Q: The target is the EngA-type G domain of the GTPase Der from Nitratidesulfovibrio vulgaris: AKIALVGRPNVGKSTLFNRLIRSNRAITHDMPGVTRDRMEGIVRGRNKRPFGIIDTGGITLDGHAAVAEGPAGIRGFEAEILRQAEEAIAECVAVCLVVDGREGLLPFDEHLASYLRRTGKPVLVVVNKVDGIEKEDVLTAEFHILGFPVLAVSAEHGHNLRWLESEMRDLLPEED

The starting minibinder has 71 residues: MKEELKKYAGSEEGLKEFAKLLLEAFKKGEYGKVPLSEFNEVMNVLFGKIDKKDFVEIQIAYMEVRRRAAQ

Where do they meet?

A: Binder helices 3 and 4 cover a hydrophobic patch that includes the target's Pro122, Leu124, Pro149, Trp163 and Leu171, bordered by charged Arg117, Glu136, Glu167 and Asp170. Here, residues numbered above 100 are the target's and the rest are the binder's. All structures and outcomes come from a prediction model, with nothing measured experimentally. Each variant is built on and compared with the best design so far, called the template.

Q: What do L36N and N40K do?

A: Computed binding falls sharply. Leu36 sits against target Leu124, Pro149 and Leu171, and Asn40 hydrogen-bonds to the Val123 backbone. With both replaced, the model cannot place the binder reliably. A polar amide probably suits that greasy patch poorly, though either substitution could be responsible.

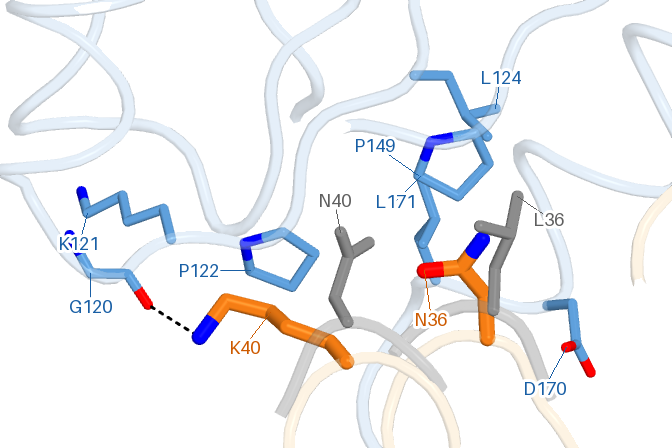
L36N and N40K near target Pro122, Leu124 and Pro149, with old side chains gray, new ones orange and target residues blue. In every panel, a dashed line is a polar contact in that particular model; some don't hold up in repeat predictions, and the text doesn't count them.

Q: And G32A with K52Q?

A: This is a slight predicted gain, and becomes the template. Position 32 stays off the target, Gln52 now grazes Ile145, and binder Ser37 gains backbone hydrogen bonds with Asp170. Neither substitution can be credited alone.

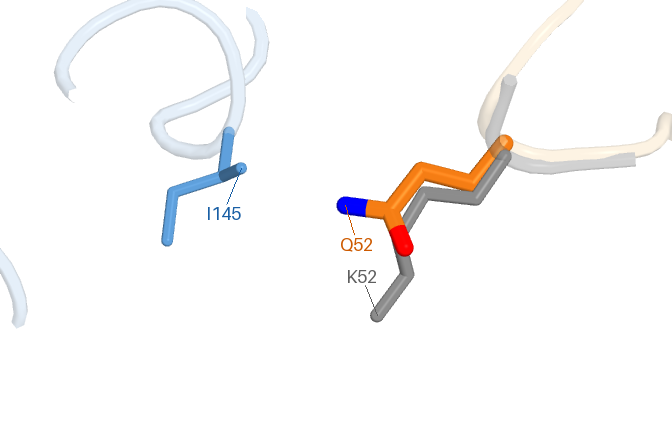
K52Q beside target Ile145.

Q: What about L36Y, N44Y and M63F?

A: The variant is far less likely to bind, by the model, which finds no dependable placement. Leu36 and Met63 both touch target Pro149, while Asn44 hydrogen-bonds to Arg117. The aromatic rings may be too bulky to fit together.

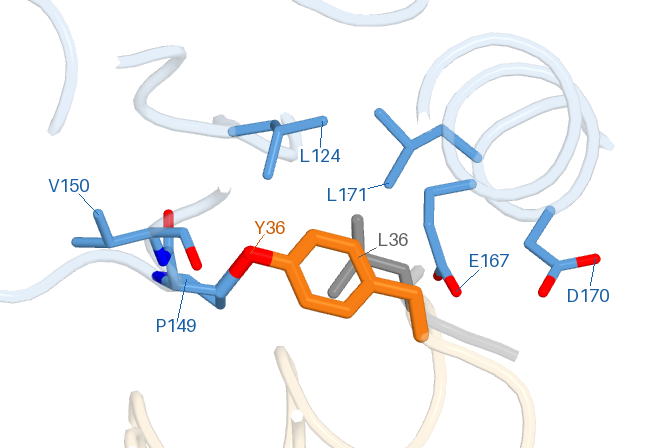
L36Y among target Leu124, Pro149 and Leu171.

Q: How do V56I, Q59L and E64A fare?

A: Computed binding goes up slightly, and all three are kept. Ile56 reaches target Ile145 as well as His144. Leu59 gives up glutamine's hydrogen bond to the Phe148 backbone but adds contact with Pro149, suggesting that nonpolar packing can replace that bond. Position 64 remains outside the interface.

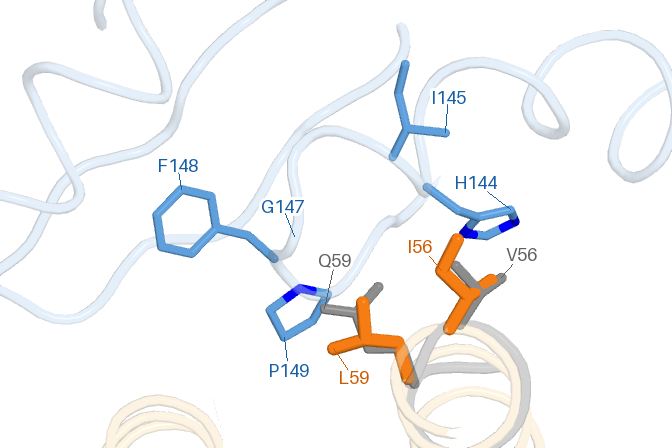
Q59L and V56I by target His144, Ile145, Phe148 and Pro149.

Q: What comes of K27R and V34T?

A: The pair is predicted to bind slightly more tightly and joins the template. Binder Leu36 gains a backbone hydrogen bond with Asp170, but neither substituted residue steadily touches the target, so the cause is unclear.

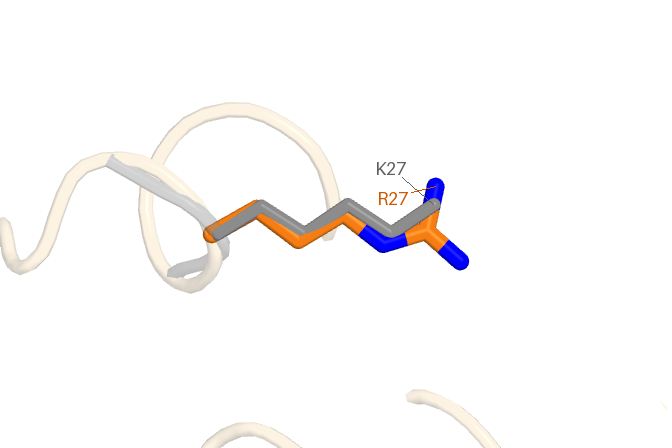
K27R, with no target residue close enough to draw.

Q: And I58V?

A: Computed binding is about the same, so the template stays. Neither side chain engages the target, and losing the Leu36 backbone bond has no evident cost.

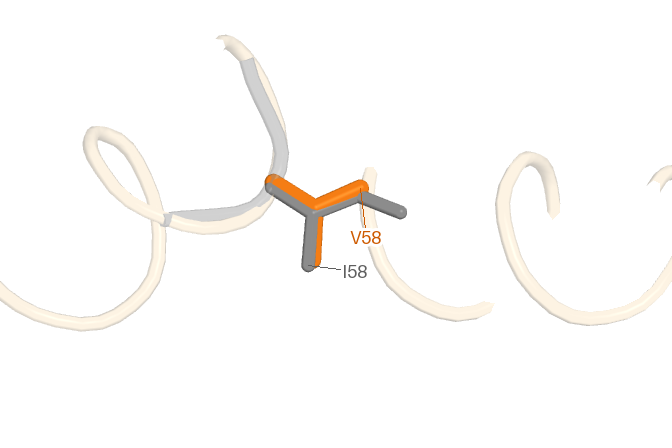
I58V, with no target residue nearby.

Q: What happens with N40F and Q52W?

A: There is no clear predicted change, and neither is kept. Phe40 trades the hydrogen bond to target Val123 for broad hydrophobic contact, and Trp52 rests on Ile145 and Gly147. However, Leu36 loses Leu124 and Pro149 as Phe40 reaches them, so the ring may merely take over occupied surface.

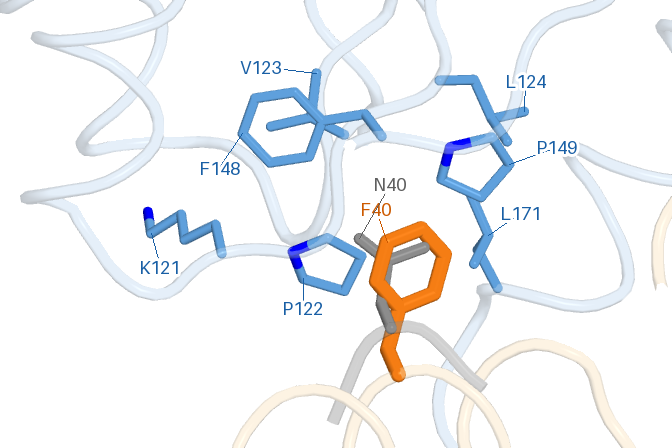
N40F among target Pro122, Val123, Leu124 and Pro149.

Q: How about F47Y and F55E?

A: This is expected to be a weaker binder. Tyr47 still touches target Arg117 and adds Gly147, but Glu55 loses the contact Phe55 makes with Gly147. Replacing that ring with a charge is a plausible cause, though it is not isolated.

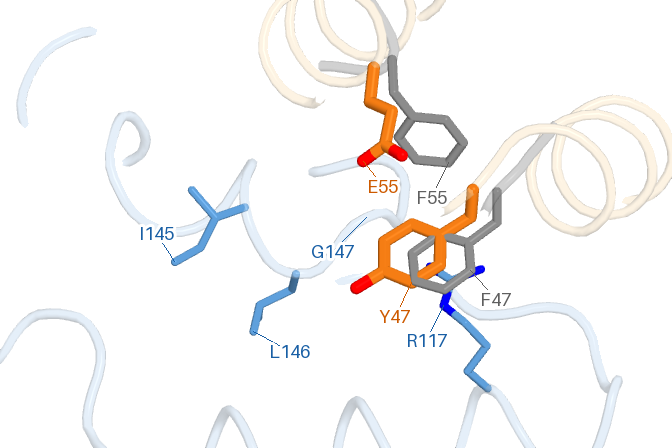
F47Y and F55E near target Arg117 and Gly147.

Q: And L36H, S37Y and N44W?

A: Computed binding goes down. His36 hydrogen-bonds to target Glu167 but leaves Leu124, Tyr37 reaches Glu174, and Trp44 lies against Arg117 without asparagine's hydrogen bond. Binder Asn40 also loses its bond to Val123. The added contacts apparently do not repay these losses.

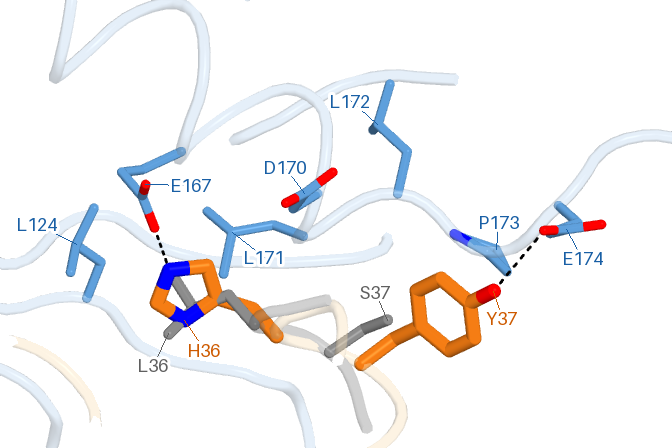
L36H and S37Y with target Leu124, Glu167, Asp170 and Glu174.

Q: What does F26L do?

A: It gives a slight predicted gain and is carried forward. This helix 2 position has no lasting target contact before or after, so the interface offers no explanation.

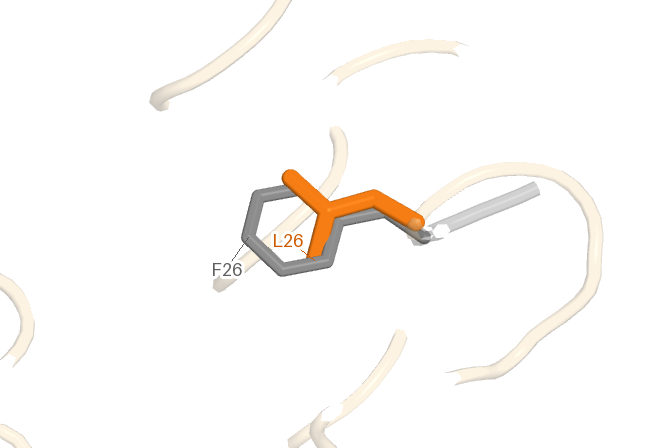
F26L, with no target residue in drawing range.

Q: What about N40V with I60R?

A: Predicted binding holds level, and the template stands. Val40 cannot make the side-chain hydrogen bond to target Val123, but touches Pro149 alongside Pro122. Arg60 leans on His144 as isoleucine does, perhaps through its nonpolar stem.

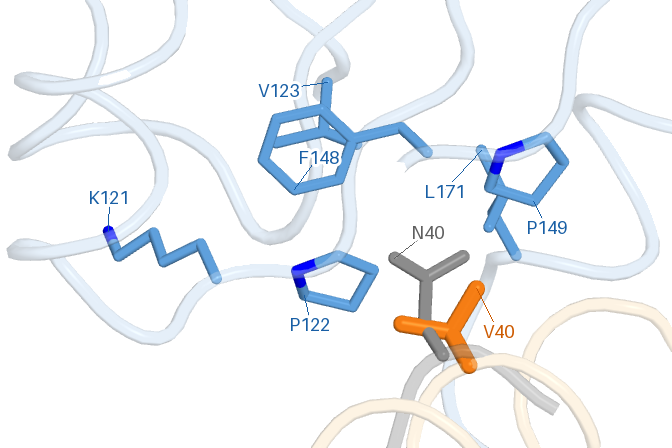
N40V near target Pro122, Val123 and Pro149.

Q: And F47E?

A: It is predicted to bind more weakly. Phe47, in a binder loop, lies against target Arg117, and Glu47 forms a salt bridge there. An exposed ion pair competes with water and may be worth less than an aromatic face against arginine.

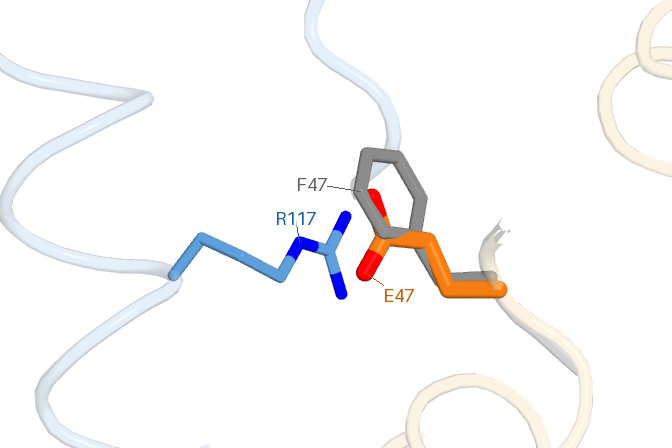
F47E beside target Arg117.

Q: What comes of Q52W with A70F?

A: Computed binding is essentially unchanged, and neither is kept. Trp52 rests on target Ile145, which Gln52 only grazes, and Phe70 keeps alanine's contact with Trp163 while adding Arg162 and Ser166. Meanwhile, Leu36 loses Glu167 and Ile56 loses His144, which may offset the extra packing at the ends of helix 4.

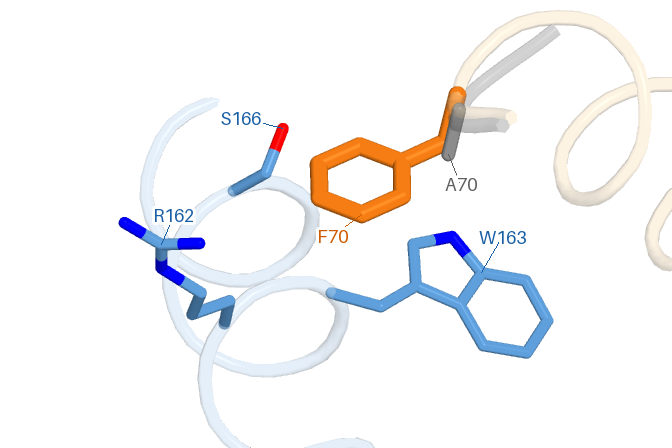
A70F near target Arg162, Trp163 and Ser166.

Q: How do L36I, N40V and R66K turn out?

A: They bring a predicted loss. Ile36 no longer reaches target Leu124 or Glu167, and Val40 drops the Val123 bond. Arg66 forms salt bridges with Glu167 and Asp170, whereas Lys66 bridges only to Asp170, possibly because its charged group is smaller.

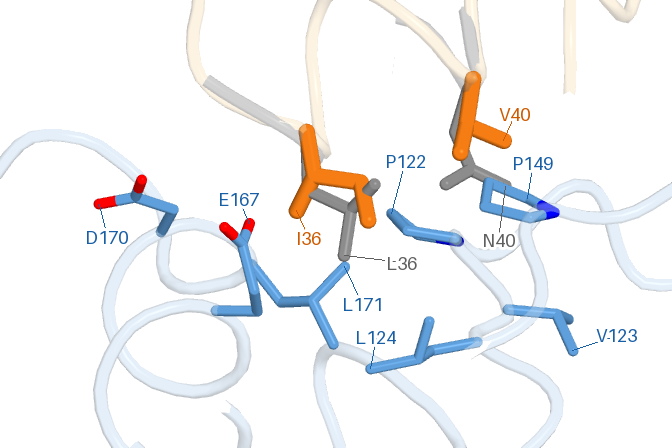
L36I and N40V among target Val123, Leu124, Pro149 and Glu167.

Q: And F47K?

A: Computed binding drops. Lys47 replaces the ring with a positive charge close to target Arg117, where repulsion is likely, and the hydrogen bonds from binder Asn40 and Asn44 disappear. Since glutamate also fares worse, losing the ring may matter as much as the sign of the charge.

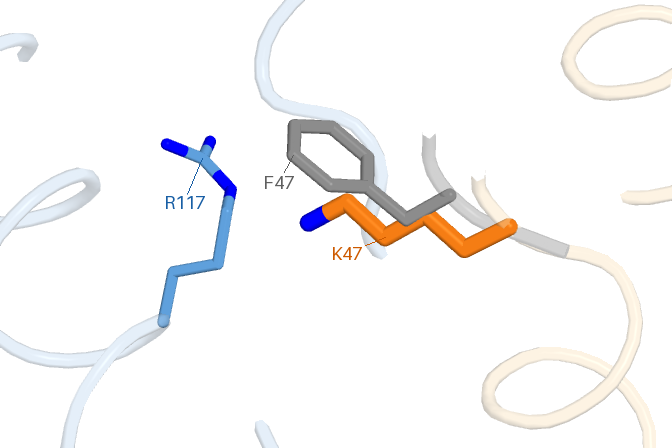
F47K next to target Arg117.

Q: What do F39L and R66Y do?

A: The variant is expected to be a much weaker binder. Leu39 only brushes target Pro149, on which Phe39 rests. Tyr66 hydrogen-bonds to Asp170 but, being neutral, loses the salt bridges. Either change could account for the drop.

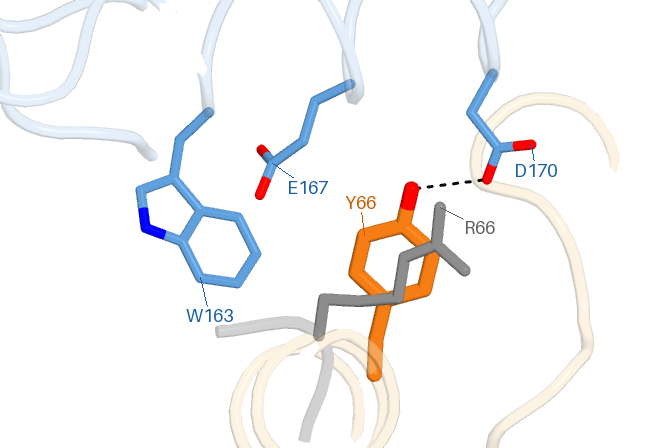
R66Y near target Trp163, Glu167 and Asp170.

Q: What about L59S?

A: It causes a large predicted loss. Leu59 covers target Gly147, Phe148 and Pro149, and serine gives up that packing for a hydrogen bond to His144. This position appears to need a side chain long enough to cover the stretch.

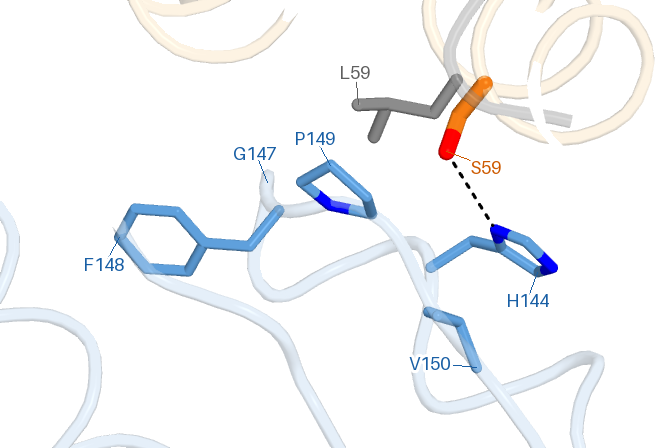
L59S with target His144, Gly147, Phe148 and Pro149.

Q: And I56W?

A: Computed binding hardly moves, so Ile56 stays. Tryptophan shifts the contact from target His144 to Ile145, suggesting room for bulk but little reward for it.

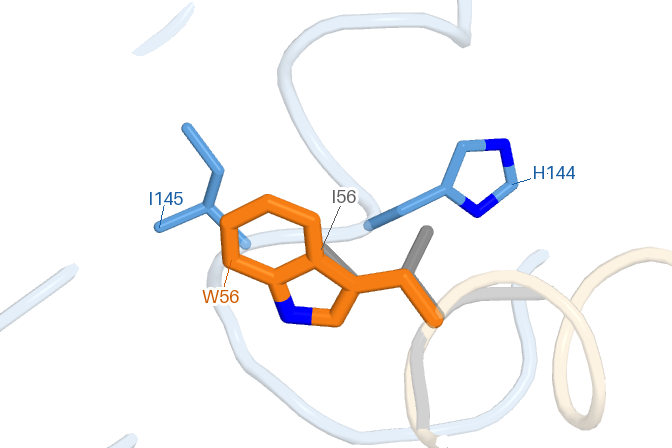
I56W beside target His144 and Ile145.

Q: What happens when L36I, N40V and F47K are combined?

A: The variant is about as likely to bind as the template, by the model, and is not adopted. Ile36 loses target Leu124, Val40 loses the Val123 bond, and Lys47 sits near Arg117. These contacts do not explain why the cost of F47K alone vanishes. The result casts suspicion on R66K in the earlier variant with L36I and N40V, without proving it responsible.

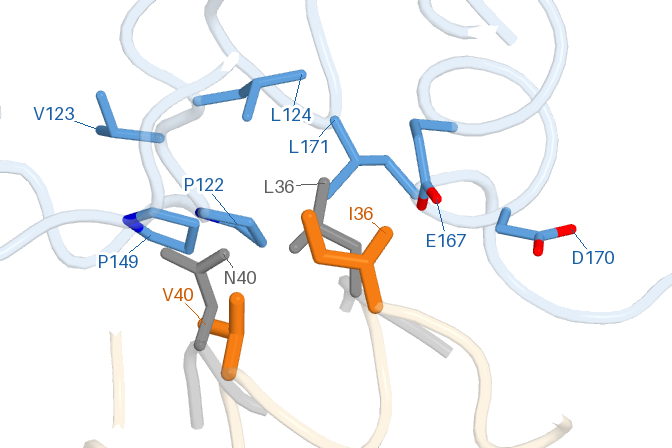
L36I and N40V by target Pro122, Leu124 and Pro149.

Q: Which design is best overall?

A: It carries F26L, K27R, G32A, V34T, K52Q, V56I, Q59L and E64A, whose small steps add up to far tighter predicted binding than the start: MKEELKKYAGSEEGLKEFAKLLLEALRKGEYAKTPLSEFNEVMNVLFGKIDQKDFIEILIAYMAVRRRAAQ

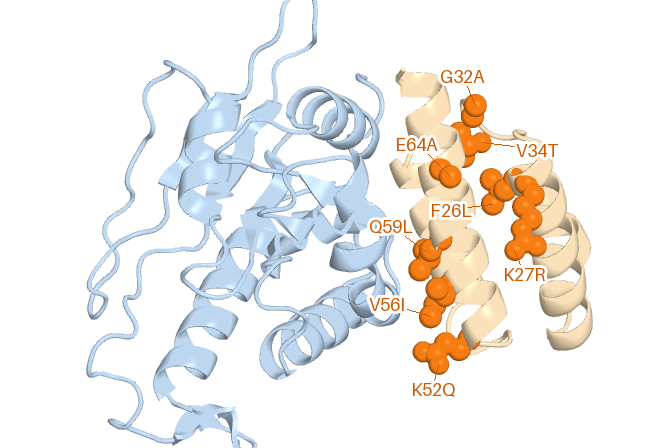
The final complex, with the target pale blue, the binder pale orange and side chains that differ from the start as orange spheres.

Q: What does this target want from a binder?

A: The predictions favor hydrophobic cover around target Pro149, supplied by binder Leu36, Phe39, Leu59 and Met63, with the clearest evidence for Leu59. At the rim, they favor Phe47 against Arg117 and, less certainly, Phe55 on Gly147 and Arg66 bridging Glu167 and Asp170. Positions 40, 52, 56, 60 and 70 tolerate alternatives without clear benefit. The predictions generally disfavor a small polar residue at 59, a charge at 47, and combinations that put polar or aromatic residues at 36 or remove Arg66.